User: The target is an acyl carrier protein from Actinomycetes: MTTQPTDLDTLEKLVIQQIEEETGHQNVTLAGKLNELDMDSLTFSEVLMNLERQLGVGLDLVETFEINRDTSVADLLRAISAEL

The starting binder is a nanobody: QVQLQESGGGLVQPGGSLRLSCAASGDTSNILTMGWYRQAPGHQRELVAVKSSASPPEYTESVKGRFTISRDNARKMVYLQMNSLKPEDTAVYYCNALVGNRYGDSITFRKYWGQGTQVTVSS

Predicted starting complex, target first:
Amino acid sequence: MTTQPTDLDTLEKLVIQQIEEETGHQNVTLAGKLNELDMDSLTFSEVLMNLERQLGVGLDLVETFEINRDTSVADLLRAISAEL
Amino acid sequence: QVQLQESGGGLVQPGGSLRLSCAASGDTSNILTMGWYRQAPGHQRELVAVKSSASPPEYTESVKGRFTISRDNARKMVYLQMNSLKPEDTAVYYCNALVGNRYGDSITFRKYWGQGTQVTVSS
């Protein structure tokens, strides 16, 4: 089922859902650190791919996107939100 | 740096077929996904199809069953076979590569784009 989430709350739920599906972690929150959620390069690429499919738009990652030990789910949500 | 070059666009009648090709060159060893996006005048660039090395491809709903993405890893090529074309498929089609580079404890992700190839479906 394809939706067009335009508000931040809907986008947040979608991002969290995709992270949980691809990593196997449960109860993921915005404060969660991506490296502690086992977000490696392949997993990130799959999360992004599924988000683009569900949103129906390309996500250019405005400039670049960096995952370091401090990068949170909220940081990813913010980067995606900036493109929508 | 990754450079992408599309080819294969053109004018075709409704119901026809085209095959798009994209060649990747440069620092291609860290490409995570390759894909095809399209943009019609007045619209956002939208996903058409994307393929990672490990997972089945993903397609936007409007092209499922009609379009097929494939890769030739040895030649660093990605293809889009477009069948049963409709006027609504008219757009500039862009090849894309997602690259992830590790620097110490971090990974930086970036997308690279080709210059696009025009597909026009018109009677």
């Amino acid at each position: 089922m394809t939706t067009q989430p335009t508000d931040l709350d809907t986008l947040e739920k979608l991002v969290i859902q995709q992270i949980e599906e691809e990593t196997g972690h449960q109860n993921v929150t915005l404060a969660g650190k991506l490296n502690e959620l086992d977000m490696d390069s392949l997993t990130f690429s799959e999360v992004l791919m599924n988000l683009e499919r569900q949103l129906g738009v390309g996500l250019d990652l405005v400039e670049t996107f960096e995952i370091n030990r401090d990068t949170s789910v909220a940081d990813l949500l913010r980067a995606i939100s900036a493109e929508l | 740096q990754v450079q992408l070059q599309e080819s294969g666009g053109g004018l075709v009648q409704p119901g026809g077929s085209l095959r798009l090709s994209c060649a990747a060159s440069g620092d291609t060893s860290n490409i995570l996904t390759m894909g095809w996006y399209r943009q019609a005048p007045g619209h956002q660039r939208e996903l058409v199809a994307v393929k990672s090395s490990a997972s089945p491809p993903e397609y936007t709903e409007s092209v499922k069953g009609r379009f097929t993405i494939s890769r030739d890893n040895a030649r660093k090529m990605v293809y889009l076979q477009m069948n049963s074309l409709k006027p609504e498929d008219t757009a500039v089609y862009y090849c894309n590569a997602l690259v992830g580079n590790r620097y110490g404890d971090s990974i930086t992700f970036r997308k690279y784009w080709g210059q696009g190839t025009q597909v026009t479906v018109s009677s």

Where do they meet?

Advisor: The nanobody's CDR2 lies against the target helix that carries L42, E46, M49 and R53. Its CDR3 pairs backbone to backbone with the target strand from F65 to I67, while framework residues meet the target's E52 and the loop around G58 and D60. Numbering runs sequentially along each chain, with no antibody scheme. All structures and effects here come from a structural model, so they are plausible predictions that remain unmeasured.

Each mutant is compared with the reference, meaning the best design so far.

User: Does P56A undermine what the starting nanobody already does well?

Advisor: No, it is predicted to keep pace. This CDR2 position only grazes the target's M49 as either proline or alanine, so there seems little to gain or lose. The starting design remains the reference.

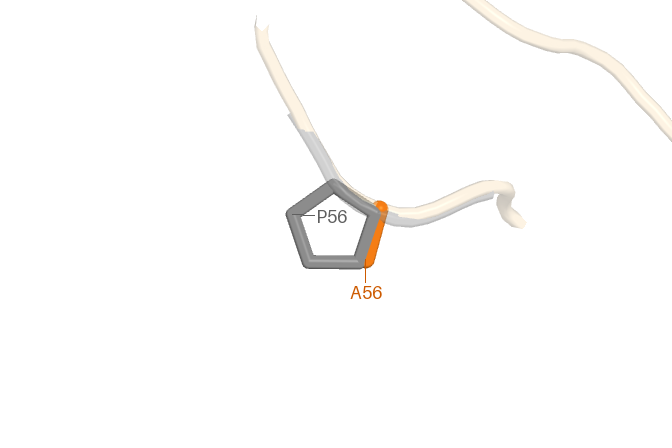
The P56A swap, with the old side chain in gray and the new in orange; target residues, otherwise blue, are too distant to appear. The close-ups each come from a single predicted structure, whose polar contacts are dashed; some don't hold up in repeat predictions, and the text doesn't count them.

User: What's the verdict on S106L?

Advisor: Neutral, with predicted binding about the same. In CDR3, serine hydrogen-bonds to the target's E66 and rests against E66 and N68. Leucine keeps only the packing with E66. Elsewhere, binder Q44 meets target V57 and binder R45 forms a salt bridge with target D60, which may offset the loss. S106 stays.

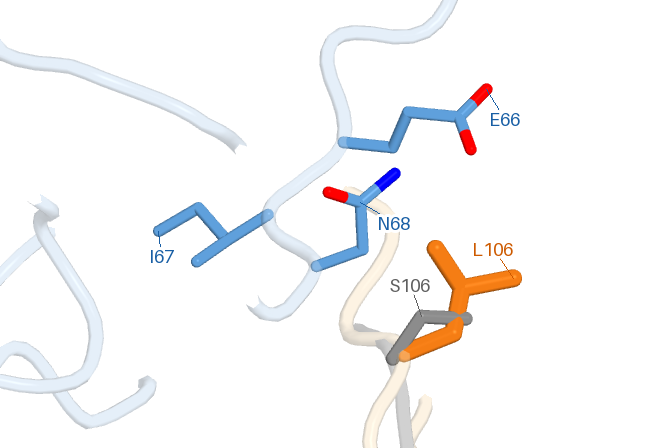
The S106L swap beside target residues E66, I67 and N68.

User: Should I expect I107L to leave binding intact, or change it?

Advisor: Expect a change for the better. This CDR3 residue keeps its backbone hydrogen bond to the target's I67, and leucine also reaches the target's D40. Moving the side chain's branch outward may improve the fit. Binder R45 gains a salt bridge to target D60, and binder T108 and K111 settle against target E66 and L61 respectively, though binder S106 loses target N68. I107L joins the reference.

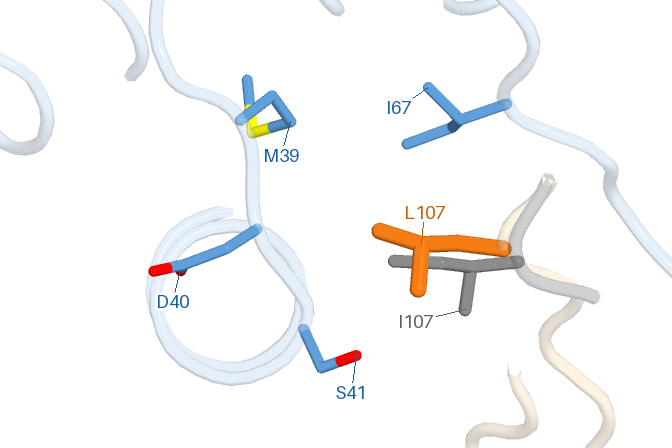
The I107L swap with target residues M39, D40, S41 and I67.

User: Does K111I undermine what this reference does well?

Advisor: Yes, predicted binding is far weaker. The CDR3 lysine forms a salt bridge with the target's E52, hydrogen-bonds to the backbone of its L59, and lies along its loop from L59 to L61. Isoleucine still touches target D60 and L61 but has no charged tip to make either polar link, which probably explains the drop. K111 stays.

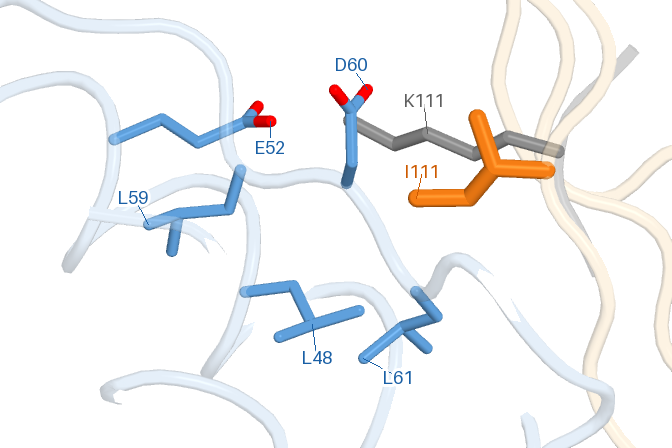
The K111I swap among target residues L48, E52 and L59 to L61.

User: How about K111R, which keeps the charge?

Advisor: Unfavourable, with weaker predicted binding, though the drop is smaller than with isoleucine. Arginine preserves the links to target E52 and the L59 backbone, but loses the packing against target L59 and L61. Binder R45 also loses its bridge to target D60, while binder F109 gains packing with target F65. Charge alone seems insufficient, and lysine's slimmer tip may fit better. The reference keeps lysine.

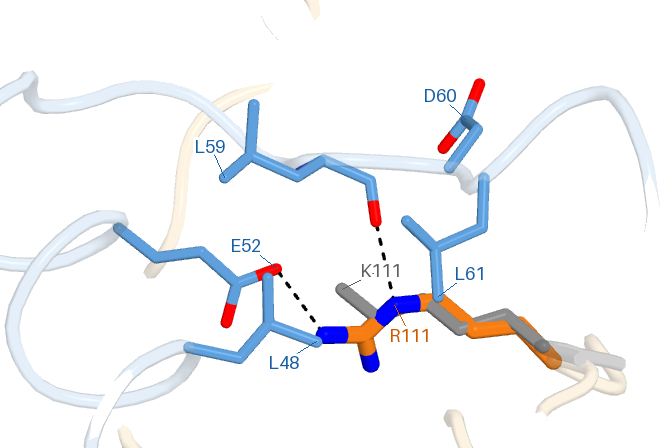
The K111R swap near target residues E52, L59, D60 and L61.

User: Would R110Y leave binding intact, or change it?

Advisor: The prediction is a change much for the worse. In CDR3, arginine only brushes the target's L61, V62 and T64, and tyrosine brushes T64 alone. The neighbouring binder K111 stops packing against target D60 and L61, so the loop may be disturbed, but the direct contacts don't explain so large a loss. R110 stays.

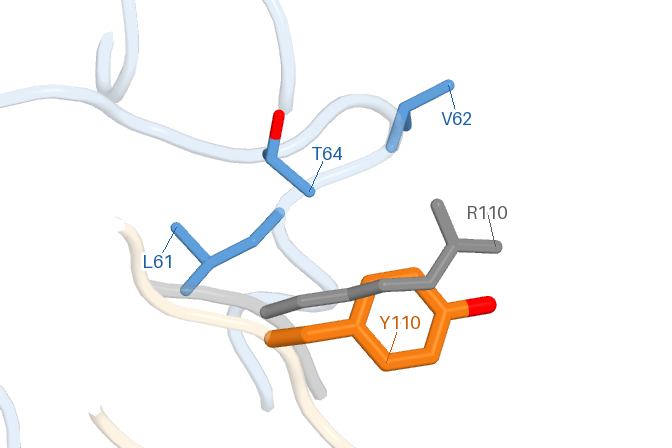
The R110Y swap with target residues L61, V62 and T64.

User: Does K111G undermine the reference?

Advisor: Yes, modelled binding falls sharply. Glycine makes a backbone hydrogen bond with target L61 but gives up lysine's packing and its links to target E52 and L59. Binder R45 also loses its bonds to target G58 and D60. A new contact between binder T33 and target M49 apparently cannot compensate, and the swap is dropped.

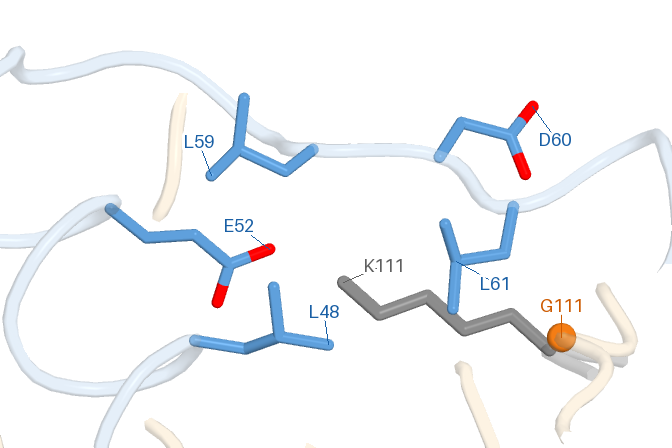
The K111G swap beside target residues E52 and L59 to L61.

User: What's the verdict on the binder's Y59L?

Advisor: Neutral, with computed binding essentially unchanged. Tyrosine and leucine at this CDR2 position both only skim the target's R53, suggesting that the ring adds little to the interface. The reference stays as it is.

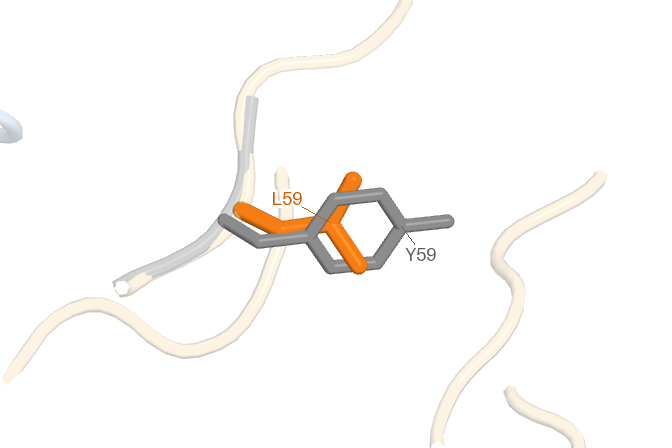
The Y59L swap, with no target residue near enough to be drawn.

User: Should I expect K111S to preserve binding, or change it?

Advisor: Expect it to become far weaker. Lysine's salt bridge to target E52, hydrogen bond to target L59 and loop packing give way to a faint touch on target D60. Serine is polar, but uncharged and probably too short to reach the same partners. Lysine is retained.

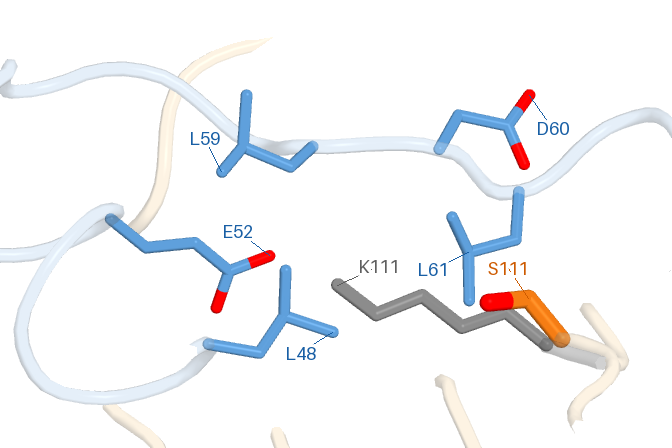
The K111S swap with target residues E52, L59, D60 and L61.

User: Does S55F undermine what the reference does well?

Advisor: No, it builds on it, with better predicted binding. This CDR2 serine hydrogen-bonds to the target's E46, whereas phenylalanine lies against the target's L42 and E46. Covering a leucine and the carbon stem of a glutamate may be worth more than a hydrogen bond that water can also supply. Binder S106 and R110 gain packing with target N68 and V62 respectively, while binder L32 loses target S45. S55F is carried forward with I107L.

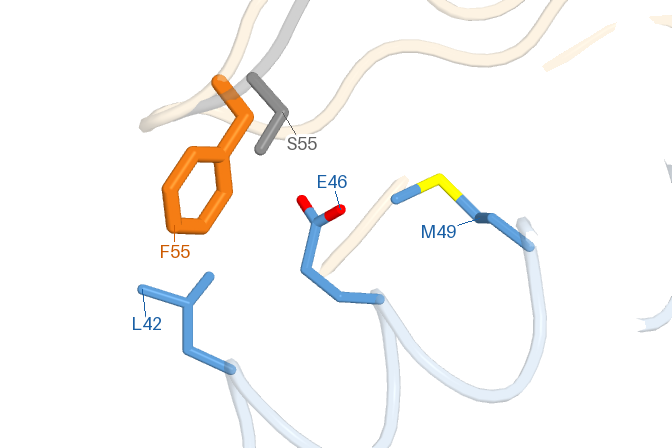
The S55F swap against target residues L42, E46 and M49.

User: How does L107K fare?

Advisor: It is predicted to bind about as well. Lysine trades leucine's contact with target D40 for a hydrogen bond to target N35 and packing against target I67, while binder S106 stops packing against target E66. The backbone bond to target I67 survives with isoleucine, leucine or lysine, which may explain why this position tolerates change. L107 stays.

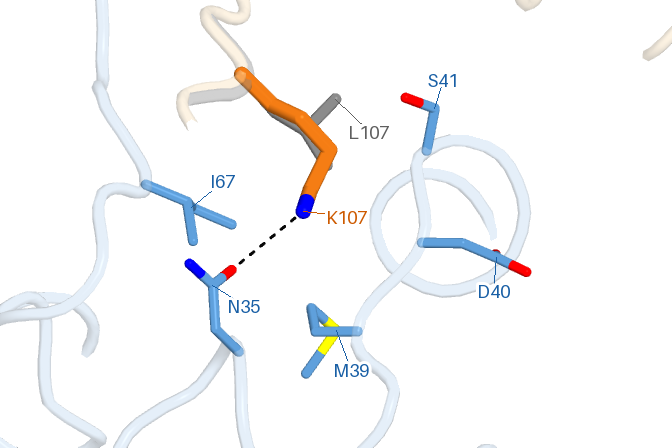
The L107K swap with target residues N35, D40 and I67.

User: Will R102Y leave binding intact, or change it?

Advisor: It makes predicted binding much worse. This CDR3 arginine has no steady contact with the target, and tyrosine hardly reaches the target's S41, so direct contacts don't explain it. Binder L32 and L107 gain contacts on the target helix, but binder R110 loses its hydrogen bond and packing with target V62, and binder S106 loses target N68. Arginine may help set the shape of CDR3, and the reference keeps it.

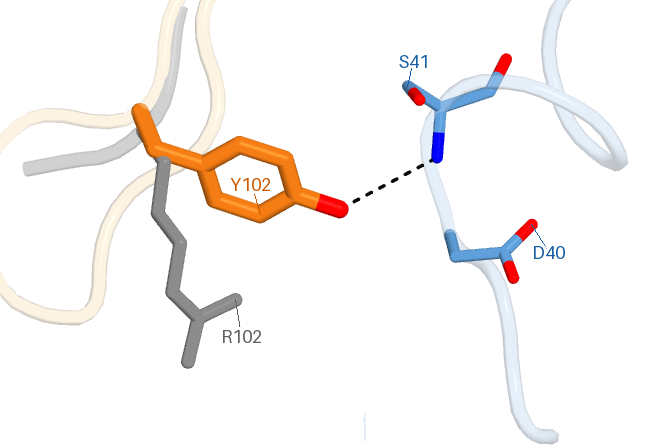
The R102Y swap near target residues D40 and S41.

User: Does K111F undermine the reference's hold on the target?

Advisor: Yes, it is predicted to do so severely. The model cannot place this mutant reliably, so there are no new contacts to read. A phenyl ring can replace neither the salt bridge to target E52 nor the hydrogen bond to target L59, a likely problem shared with isoleucine, glycine and serine. K111 remains.

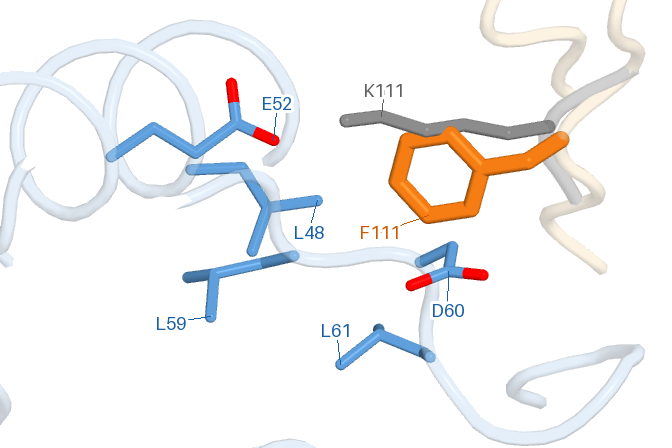
The K111F swap with target residues L48, E52 and L59 to L61.

User: What's the verdict on F109S?

Advisor: Strongly unfavourable, with far weaker predicted binding. In the reference, this CDR3 ring nestles against the target's S41, F44 and I67, while its backbone pairs with the target's F65. The serine mutant has no dependable modelled position. Losing a large hydrophobic group between the target's helix and strand is a plausible cause. F109 stays.

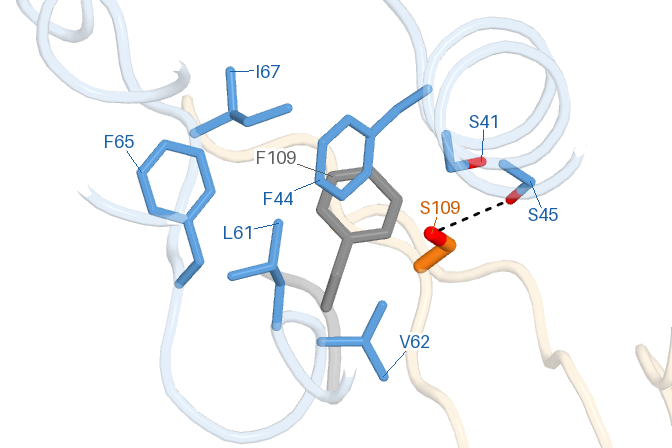
The F109S swap among target residues S41, F44, F65 and I67.

User: Should I expect L98I to leave binding intact, or alter it?

Advisor: Expect a large change for the worse. This CDR3 leucine sits against the target's S45 and L48, and with isoleucine the model finds no convincing arrangement of the complex. The two residues are the same size, so branching next to the backbone may spoil a close fit, though there are no mutant contacts to confirm that. L98 stays.

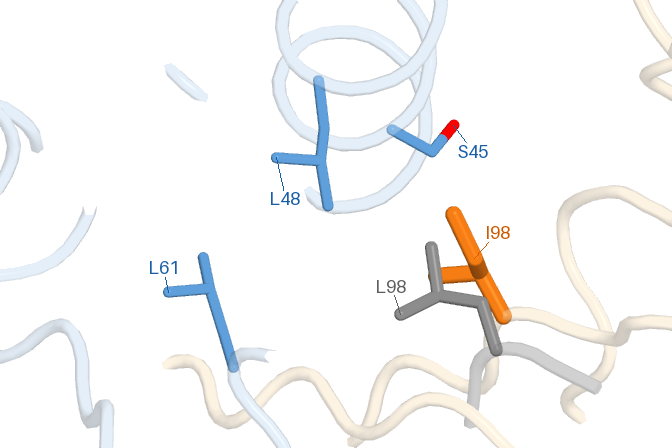
The L98I swap beside target residues S45, L48 and L61.

User: Does S106T undermine anything the reference does well?

Advisor: No, it keeps pace in the predictions. Threonine retains the packing with target E66 and N68 but loses serine's hydrogen bond to E66. Leucine also gives up that bond without a clear cost, so it appears dispensable. The reference keeps serine.

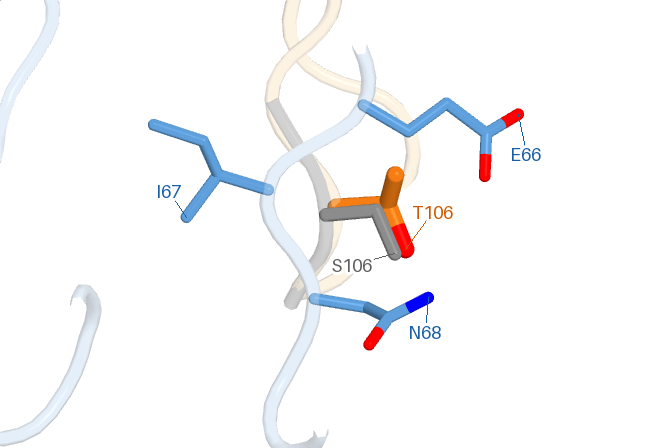
The S106T swap with target residues E66, I67 and N68.

User: What's the verdict on E58L?

Advisor: Favourable: predicted binding improves. This CDR2 glutamate forms a salt bridge with the target's R53 but also sits near the target's negatively charged E46. Leucine gives up the bridge and lies against target M49, N50 and R53, while binder L47 also gains contact with M49. Relief of repulsion and added packing probably both help, though this swap cannot separate them. E58L joins the reference.

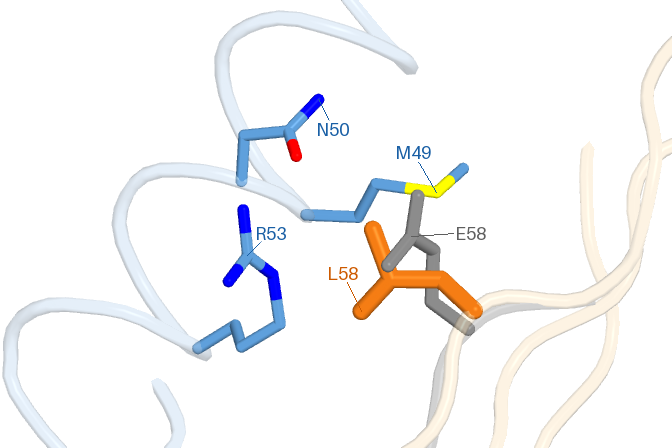
The E58L swap against target residues M49, N50 and R53.

User: Which design comes out best overall?

Advisor: The one carrying I107L, S55F and E58L. It is predicted to bind far better than the start, and its interface is modelled with confidence.

Its sequence is: QVQLQESGGGLVQPGGSLRLSCAASGDTSNILTMGWYRQAPGHQRELVAVKSSAFPPLYTESVKGRFTISRDNARKMVYLQMNSLKPEDTAVYYCNALVGNRYGDSLTFRKYWGQGTQVTVSS

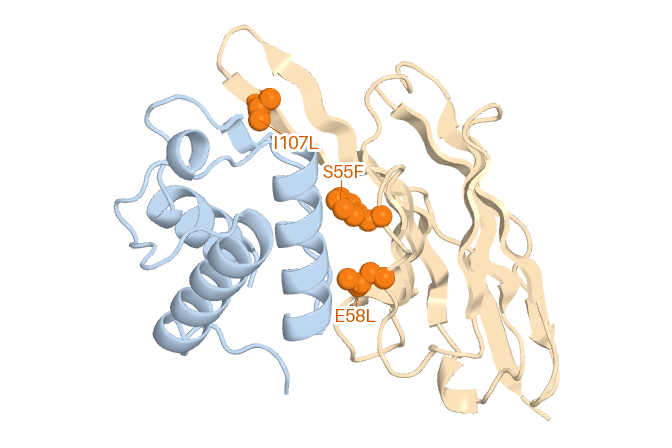
The whole final complex, with the target in pale blue, the binder in pale orange and the side chains that differ from the start as orange spheres.

User: So what does this target want from a binder?

Advisor: The predictions favour a CDR3 that pairs with the target's strand and supplies well-fitted side chains: leucine at 98 against target S45 and L48, phenylalanine at 109 against target F44 and I67, and lysine at 111 linking target E52 to the L59 backbone. Framework residues Y37, R45 and W113 add contacts beside them, though no swap tests their importance.

Along the target helix from L42 to R53, the predictions favour hydrophobic cover, with phenylalanine at binder position 55 and leucine at 58, even at the cost of polar bonds. At binder position 107, leucine beats isoleucine and lysine does about as well as leucine, while positions 56, 59 and 106 tolerate the swaps tried.

They argue against replacing binder K111, even with arginine, shrinking F109 to serine, putting isoleucine at 98, or leaving a negative charge at 58 near target E46. They also disfavour tyrosine in place of binder R102 or R110, where sparse contact with the target does not mean a residue is free to change.